# Nanobody mutants against a bacterial helix-turn-helix domain-containing protein

Target sequence: MLGEAVRARRLELDVSQEKLAEMVNVHRNYVGKIERGEQNLTIETLVRFAETFKCRPSDLLSEAGL

Starting nanobody, numbered sequentially along the chain: EVQLVESGGGLVRAGGSLRLSCAASLRSPSLSIVLWGWFRQDPGKEREFVAAISGKGSQSSYPDSVKGRFTISKDNARNAVYLQMNNLKPEDTAVYYCAVRLRGSTSAELYAYWGQGTQVTVSS

Predicted complex (target, then binder):
Amino acid sequence: MLGEAVRARRLELDVSQEKLAEMVNVHRNYVGKIERGEQNLTIETLVRFAETFKCRPSDLLSEAGL
Amino acid sequence: EVQLVESGGGLVRAGGSLRLSCAASLRSPSLSIVLWGWFRQDPGKEREFVAAISGKGSQSSYPDSVKGRFTISKDNARNAVYLQMNNLKPEDTAVYYCAVRLRGSTSAELYAYWGQGTQVTVSS
């Protein structure tokens, strides 16, 4: 699941969900919902996460099994 | 590259507690663990995420099913993590696996290295 990839990358950065939300410029509840699989990512948001993680969007998709 | 050894599993009555340990042996000083995870698997079901902690130990994450009952912690001096499991329920019965992610991994799998597992059985 893509939420698992986001969680793993966030923990790799050693930041809280709130801090990640600030870095990506999304509401803090959004990160939690994504990580739990309760919210789908738009392509726009996926790109912002990838930029924040300094990886390619395709890296996140691959880590999610897509 | 990494060997993981879980310990601390066993049989416990509902309401009881267990503490699992996972110790890592890195085969090269250049290897660095950036993420530790605990997972569990019931017979006939998919593996379930239970807990994760960052390599520095300052950020952790849990699913709702164990939040408030389980705590992951890291011993930075010993390259090991622990899972404190309180108020155990029969539903927590499973084989528990420790897993790690190394810095710079390009694997399609989020966690490339896994232990052999330790059985936790919770009787009513």

All structures and binding outcomes here are predictions from computer-built interfaces, and none is measured.

## p.Glu109His

Problem: The nanobody's Glu109, in CDR3, has no stable contact with the target. Is predicted binding preserved, improved, or reduced following p.Glu109His?

Solution: Preserved. Histidine finds no partner either, which probably explains the indifference. The starting design remains the template, the best design so far.

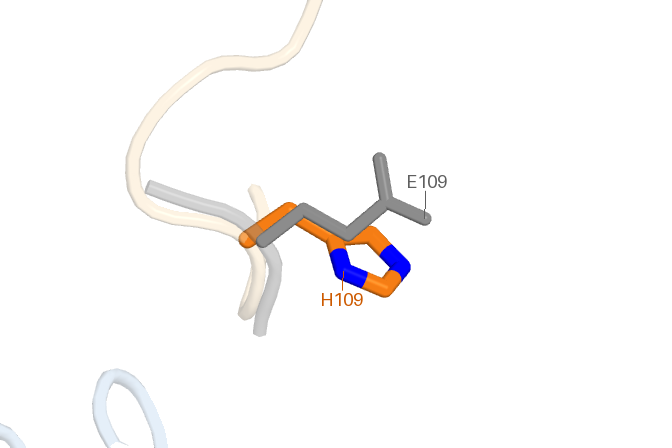
The p.Glu109His site, with the old side chain gray and the new one orange; target residues, blue in these close-ups, are too distant to appear. Dashes in these pictures mark polar contacts in a single prediction; the text follows the consensus of the predictions, so the two can differ.

## p.Ser54Gly, p.Glu109His and p.Leu110Val

Problem: Ser54 in CDR2 rests against target Leu11 and Asp14, hydrogen-bonding to the latter. In CDR3, Glu109 is unengaged and Leu110 meets target Glu4, Ala5, Ala8 and Glu63. If the template acquires all three swaps, which way would predicted binding move?

Solution: Upward, most likely, and all three enter the template. Gly54 only grazes target Leu11, Val110 keeps target Ala5, and His109 stays free. The nanobody's Ser58 gains a backbone hydrogen bond to target Asp14. Smaller residues may let the loops settle better, but no single swap can take the credit.

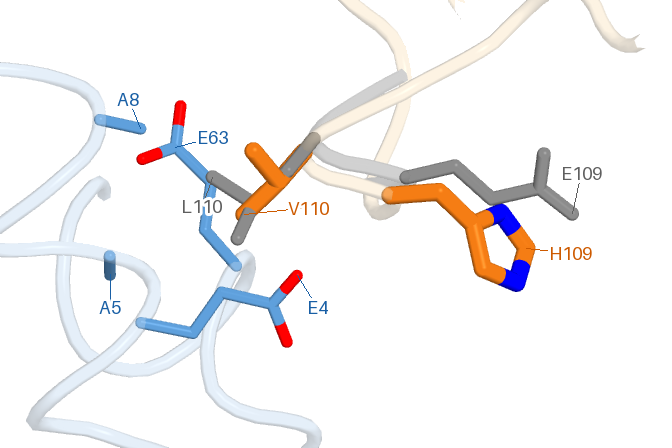
The swaps p.Leu110Val and p.Glu109His, with target Glu4, Ala5, Ala8 and Glu63.

## p.Val34Ala

Problem: Val34 in CDR1 leans against target Glu12. Report the expected binding outcome of p.Val34Ala relative to the template.

Solution: Likely comparable, so valine stays. Alanine loses the contact, and Ser58 loses its backbone bond to target Asp14. Gains elsewhere may compensate: the nanobody's Ser61 hydrogen-bonds to target Arg10, and its Arg101 settles against target Ala8 and Glu12.

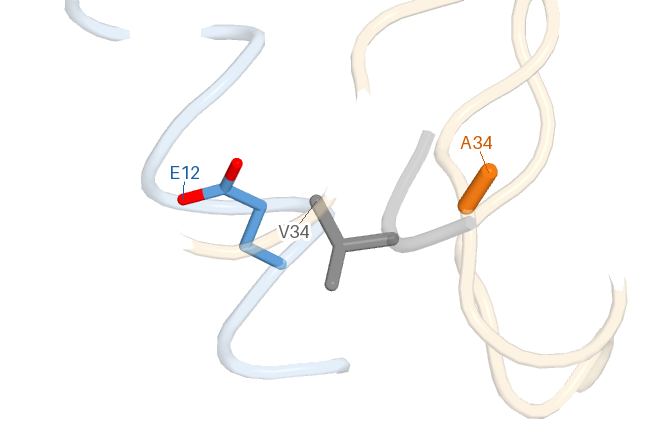
The swap p.Val34Ala beside target Glu12.

## p.Arg101Gly

Problem: Arg101 in CDR3 forms salt bridges with target Glu12 and Glu63, while lying near the like charge of target Arg9. Does p.Arg101Gly preserve, improve, or reduce predicted binding?

Solution: It reduces it, and arginine stays. Glycine makes no lasting contact. The two salt bridges apparently outweigh any repulsion from target Arg9.

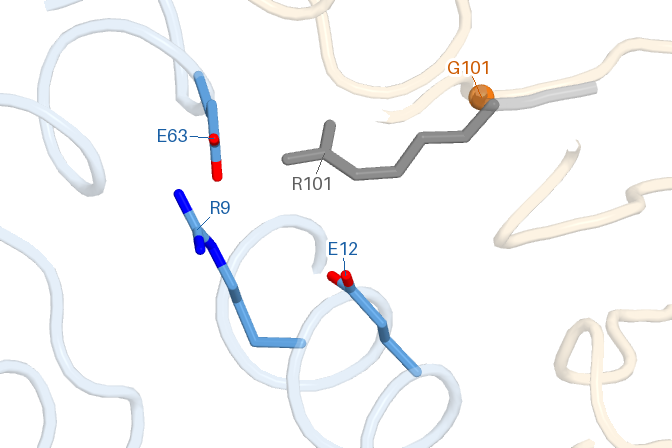
The swap p.Arg101Gly, with target Arg9, Glu12 and Glu63.

## p.Ser58Thr

Problem: Ser58 in CDR2 hydrogen-bonds to target Asp14 through both side chain and backbone. Were the template to acquire p.Ser58Thr, where would predicted binding go?

Solution: Probably nowhere, so the template is unchanged. Threonine loses the backbone bond but still offers a hydroxyl to target Asp14, which seems enough to match serine.

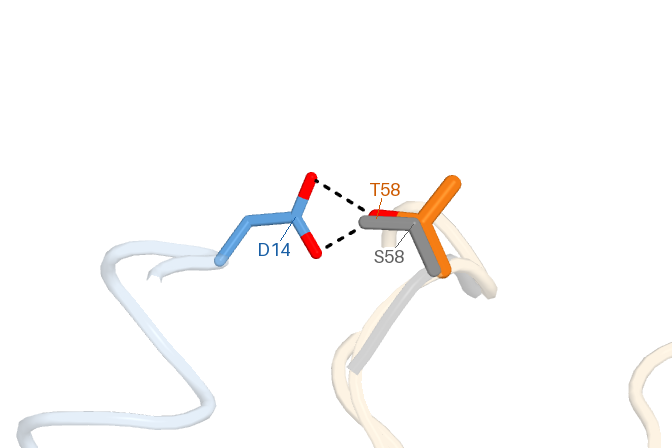
The swap p.Ser58Thr beside target Asp14.

## p.Gly57Asn, p.Ser58Asn and p.Ser61Arg

Problem: In CDR2, Gly57 brushes target Asp14, Ser58 hydrogen-bonds to it, and Ser61 lies against target Arg7 with a hydrogen bond. Report the expected binding outcome of the three swaps together.

Solution: Likely much impaired, and none is kept. The mutant cannot be placed reliably on the target, so its contacts are unknown. An arginine beside target Arg7 could bring crowding and repulsion, but either asparagine might also be responsible.

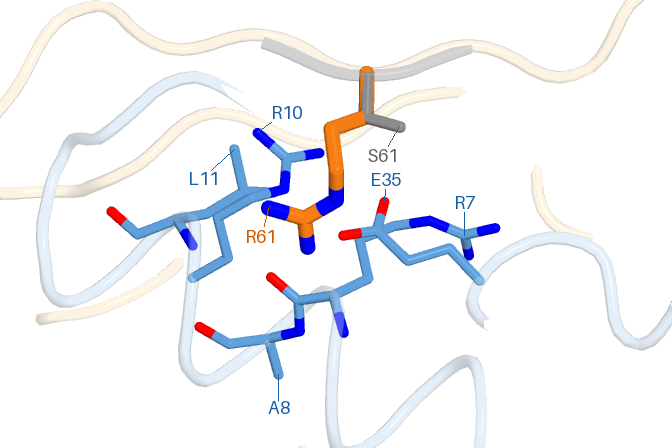
The swap p.Ser61Arg, with the mutant laid onto the template's pose near target Arg7, Ala8, Arg10, Leu11 and Glu35.

## p.Ser61Trp

Problem: Ser61 touches target Arg7 and hydrogen-bonds to it. Is predicted binding preserved, improved, or reduced following p.Ser61Trp?

Solution: Greatly reduced; serine stays. Tryptophan still touches target Arg7, but without the hydrogen bond. The nanobody's Phe49 also loses target Arg7, and its Val110 loses target Ala5. The bulky ring probably pries neighbouring parts of the interface apart.

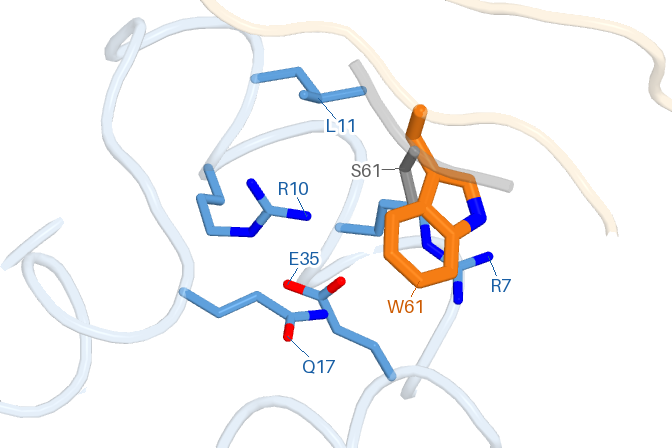
The swap p.Ser61Trp among target Arg7, Arg10, Leu11, Gln17 and Glu35.

## p.Ser60Gly

Problem: Ser60 in CDR2 makes only glancing contact with target Leu11. If the template acquires p.Ser60Gly, which way would predicted binding move?

Solution: Downward, most likely, so the swap is dropped. Glycine has no stable contact. Although the nanobody's Ser61 now reaches target Leu11, its Lys56 and Ser58 both let go of target Asp14. Glycine's flexibility may loosen the loop that holds them in position.

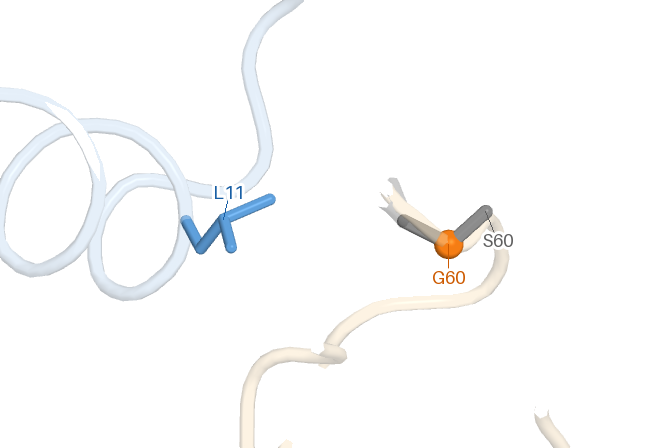
The swap p.Ser60Gly beside target Leu11.

## p.Gly54Ala, p.Gln59Lys and p.Arg101Tyr

Problem: Gly54 skims target Leu11. Gln59 in CDR2 lies along target Asp14, Val15 and Ser16, with hydrogen bonds to the first and last. Arg101 bridges target Glu12 and Glu63. Report the expected binding outcome of this triple mutant.

Solution: Likely much impaired, and the template stands. No trustworthy binding arrangement emerges. Removing the charge at 101 is a plausible contributor, given the glycine mutant there, but the three effects cannot be separated.

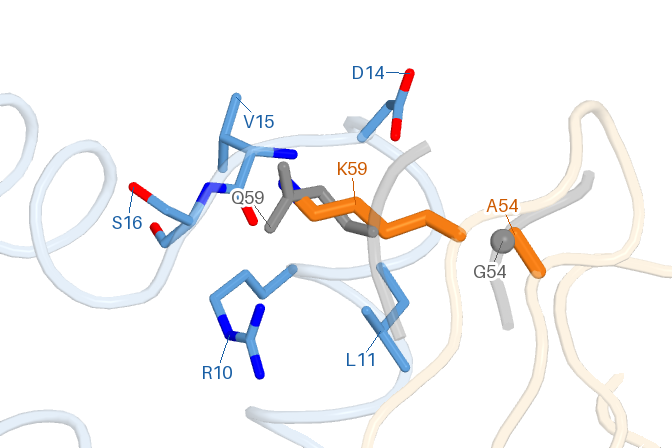
The swaps p.Gln59Lys and p.Gly54Ala, with target Arg10, Leu11, Asp14, Val15 and Ser16.

## p.Leu35Ser

Problem: Leu35 in CDR1 sits against target Ala8 and Leu11, a nonpolar patch on a helix. Does p.Leu35Ser preserve, improve, or reduce predicted binding?

Solution: It improves it, and Ser35 joins the template. Serine hardly reaches the patch, and the backbones of Ser58 and Gln59 lose their bonds to target Asp14. However, the nanobody's Arg47 gains a salt bridge to target Glu4, its Tyr111 touches the same glutamate, and its Ser61 hydrogen-bonds to target Arg10. Leucine may be too bulky to let these surfaces meet.

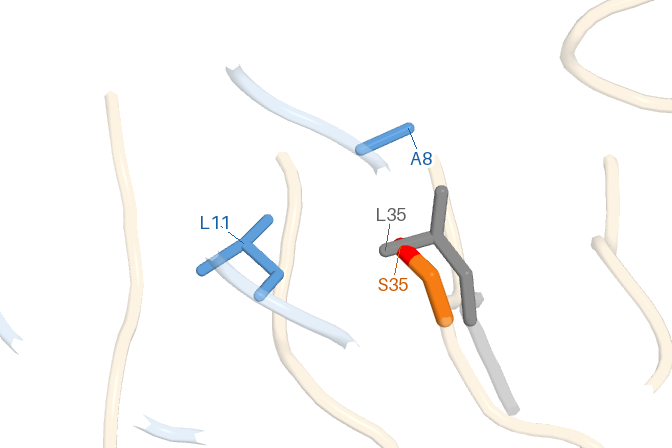
The swap p.Leu35Ser, with target Ala8 and Leu11.

## p.Ser58Arg

Problem: Ser58 now has only its side-chain hydrogen bond to target Asp14. Were the template to acquire p.Ser58Arg, where would predicted binding go?

Solution: Upward, most likely, and Arg58 is carried forward. Arginine lies against target Asp14 and forms a salt bridge with it. Charge pairing seems to suit this loop aspartate better than a hydroxyl does, even though the nanobody's Arg47 loses its bridge to target Glu4.

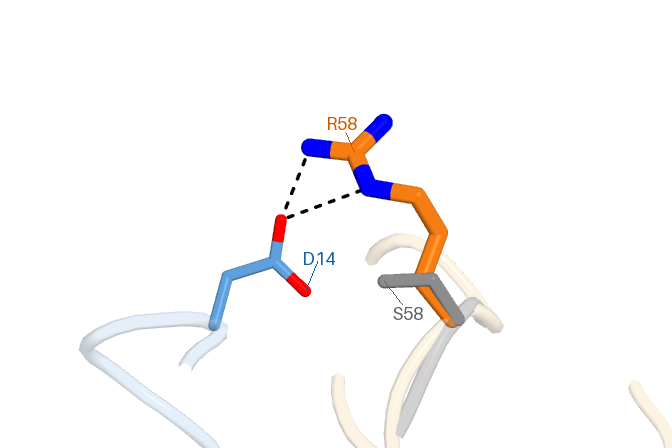
The swap p.Ser58Arg beside target Asp14.

## p.Gln59Glu

Problem: Gln59 runs along target Asp14, Val15 and Ser16 and hydrogen-bonds to the backbone of the last. Report the expected binding outcome of p.Gln59Glu.

Solution: Likely comparable, so glutamine stays. Glutamate loses the hydrogen bond but covers the same three residues. The two side chains are nearly identical in shape, which may matter more here than that bond.

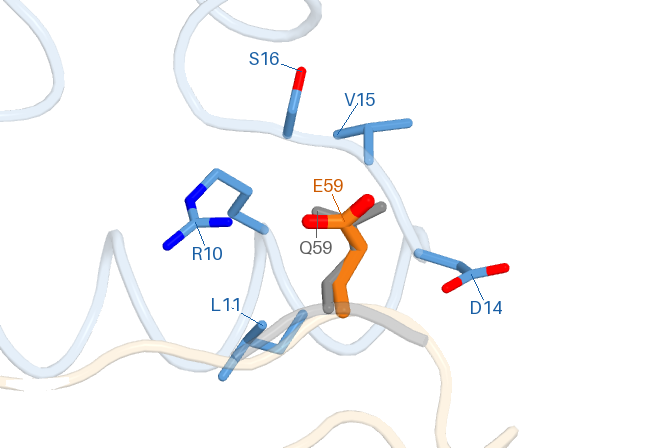
The swap p.Gln59Glu, with target Arg10, Leu11, Asp14, Val15 and Ser16.

## p.Ser35Thr

Problem: Ser35 only brushes target Ala8 and Leu11. Is predicted binding preserved, improved, or reduced following p.Ser35Thr?

Solution: Improved, and Thr35 enters the template. Threonine fits against both residues and hydrogen-bonds to the backbone of target Ala8, while the nanobody's Arg101 gains contact with target Arg9. One added methyl group probably restores nonpolar contact without leucine's bulk.

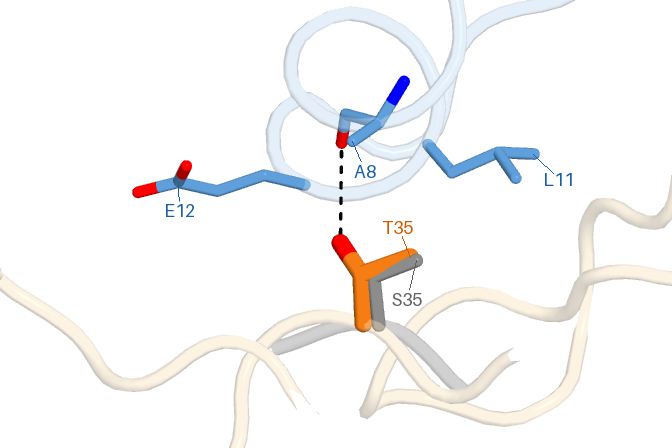
The swap p.Ser35Thr, with target Ala8, Leu11 and Glu12.

## p.Arg101Trp

Problem: Arg101 touches target Arg9 and forms salt bridges with target Glu12 and Glu63. If the template acquires p.Arg101Trp, which way would predicted binding move?

Solution: Sharply downward, most likely; arginine stays. Tryptophan touches target Ala8, Arg9 and Glu63 but can form neither bridge. The nanobody's Arg103 takes over target Glu12, close to the like charge of target Arg9, and its His109 meets target Gly65. These contacts appear to be poor substitutes for one side chain pairing with both glutamates.

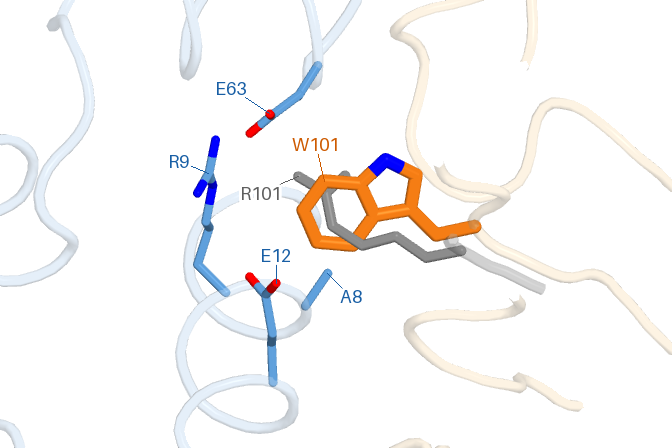
The swap p.Arg101Trp, with target Ala8, Arg9, Glu12 and Glu63.

## p.Thr35Leu, p.Lys56Arg and p.Arg58Ser

Problem: Thr35 touches target Ala8 and Leu11, hydrogen-bonding to the former's backbone. In CDR2, Lys56 rests against target Asp14 and Arg58 forms a salt bridge with it. Report the expected binding outcome of the three swaps together.

Solution: Likely much impaired, and none is kept. Leu35 retains the nonpolar contacts without the hydrogen bond. Arg56 merely touches target Asp14, while Ser58 and the Gln59 backbone hydrogen-bond to it. The nanobody's Ser61 and Arg101 lose their contacts with target Arg10 and Arg9, respectively. Reversing the earlier gains at 35 and 58 probably explains much of the decline; the effect of Arg56 alone is unknown.

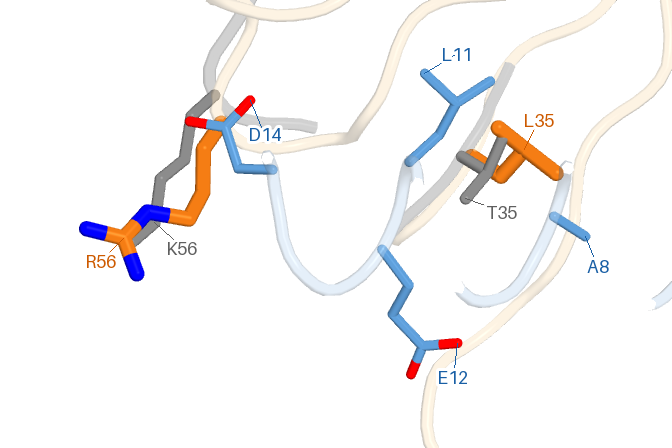
The swaps p.Thr35Leu and p.Lys56Arg, with target Ala8, Leu11, Glu12 and Asp14.

## p.Ser107His

Problem: Ser107 in CDR3 just grazes target Glu63. Does p.Ser107His preserve, improve, or reduce predicted binding?

Solution: It preserves it, and serine stays. Histidine reaches target Asp59, and its backbone hydrogen-bonds to target Ser62 and the backbone of target Glu63. The contacts do not explain why these additions bring no clear gain.

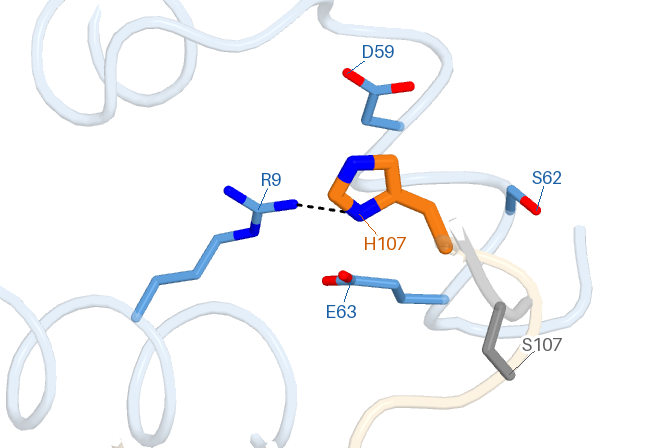
The swap p.Ser107His, with target Arg9, Asp59, Ser62 and Glu63.

## p.Val34Asp

Problem: Val34 lies against target Glu12. Were the template to acquire p.Val34Asp, where would predicted binding go?

Solution: Downward, most likely, so valine stays. Aspartate keeps the contact but puts two negative charges side by side. Since alanine is tolerated here, repulsion is a likelier cause than the loss of valine.

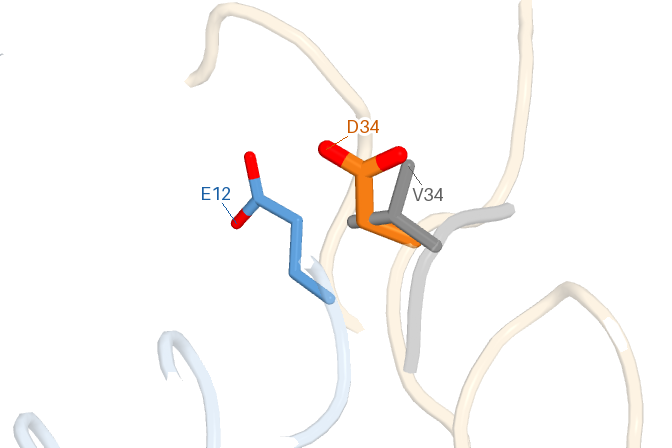
The swap p.Val34Asp beside target Glu12.

## p.Arg101Lys

Problem: Arg101 pairs with target Glu12 and Glu63 and touches target Arg9. Report the expected binding outcome of p.Arg101Lys.

Solution: Likely impaired, and arginine stays. Lysine remains near target Arg9 but bridges only to target Glu12. New backbone hydrogen bonds, from the nanobody's Ser107 to target Ser62 and from its Val110 to target Glu63, do not make up the difference. Charge alone seems insufficient: arginine's broad guanidinium group can span both glutamates, whereas lysine's single amine reaches one.

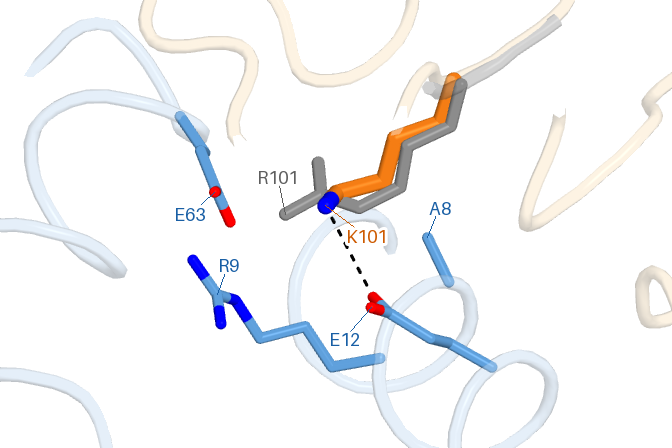
The swap p.Arg101Lys, with target Ala8, Arg9, Glu12 and Glu63.

## The resulting design

The best design overall carries p.Leu35Thr, p.Ser54Gly, p.Ser58Arg, p.Glu109His and p.Leu110Val. It is predicted to bind far better than the starting nanobody, and its interface is modelled with confidence.

Final sequence: EVQLVESGGGLVRAGGSLRLSCAASLRSPSLSIVTWGWFRQDPGKEREFVAAIGGKGRQSSYPDSVKGRFTISKDNARNAVYLQMNNLKPEDTAVYYCAVRLRGSTSAHVYAYWGQGTQVTVSS

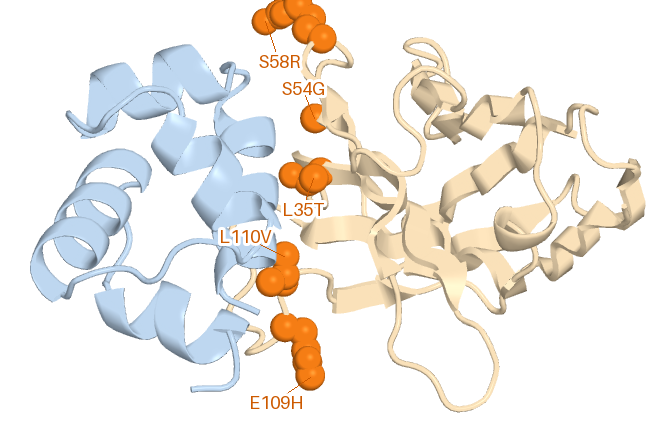
The final complex, with the target pale blue, the nanobody pale orange, and side chains that differ from the start as orange spheres.

## What this target wants from a binder

The predictions favor positive charge placed precisely against the target's acidic residues. Arginine at nanobody position 101 pairs with target Glu12 and Glu63, and every replacement tried is predicted to bind less well. A second arginine at 58 pairs with target Asp14.

Against the target helix, they favor small side chains with a hydroxyl. At nanobody position 35, facing target Ala8 and Leu11, threonine leads serine, which leads leucine. Serine at 61 fits beside target Arg7 and hydrogen-bonds to target Arg10.

The nanobody's Phe49, Lys56 and Val110 complete the interface, meeting target Arg7, target Asp14, and target Glu4, Ala5 and Glu63, respectively. Gly54 and Val110 arrive together, so their separate worth is unknown. There is some latitude at nanobody position 34 for valine or alanine, at 59 for glutamine or glutamate along the target loop, and at 107 and 109 for histidine.

The predictions argue against tryptophan at nanobody position 61 or 101, a negative charge at 34 beside target Glu12, and glycine at 60, where serine appears to steady CDR2 despite scarcely meeting the target itself.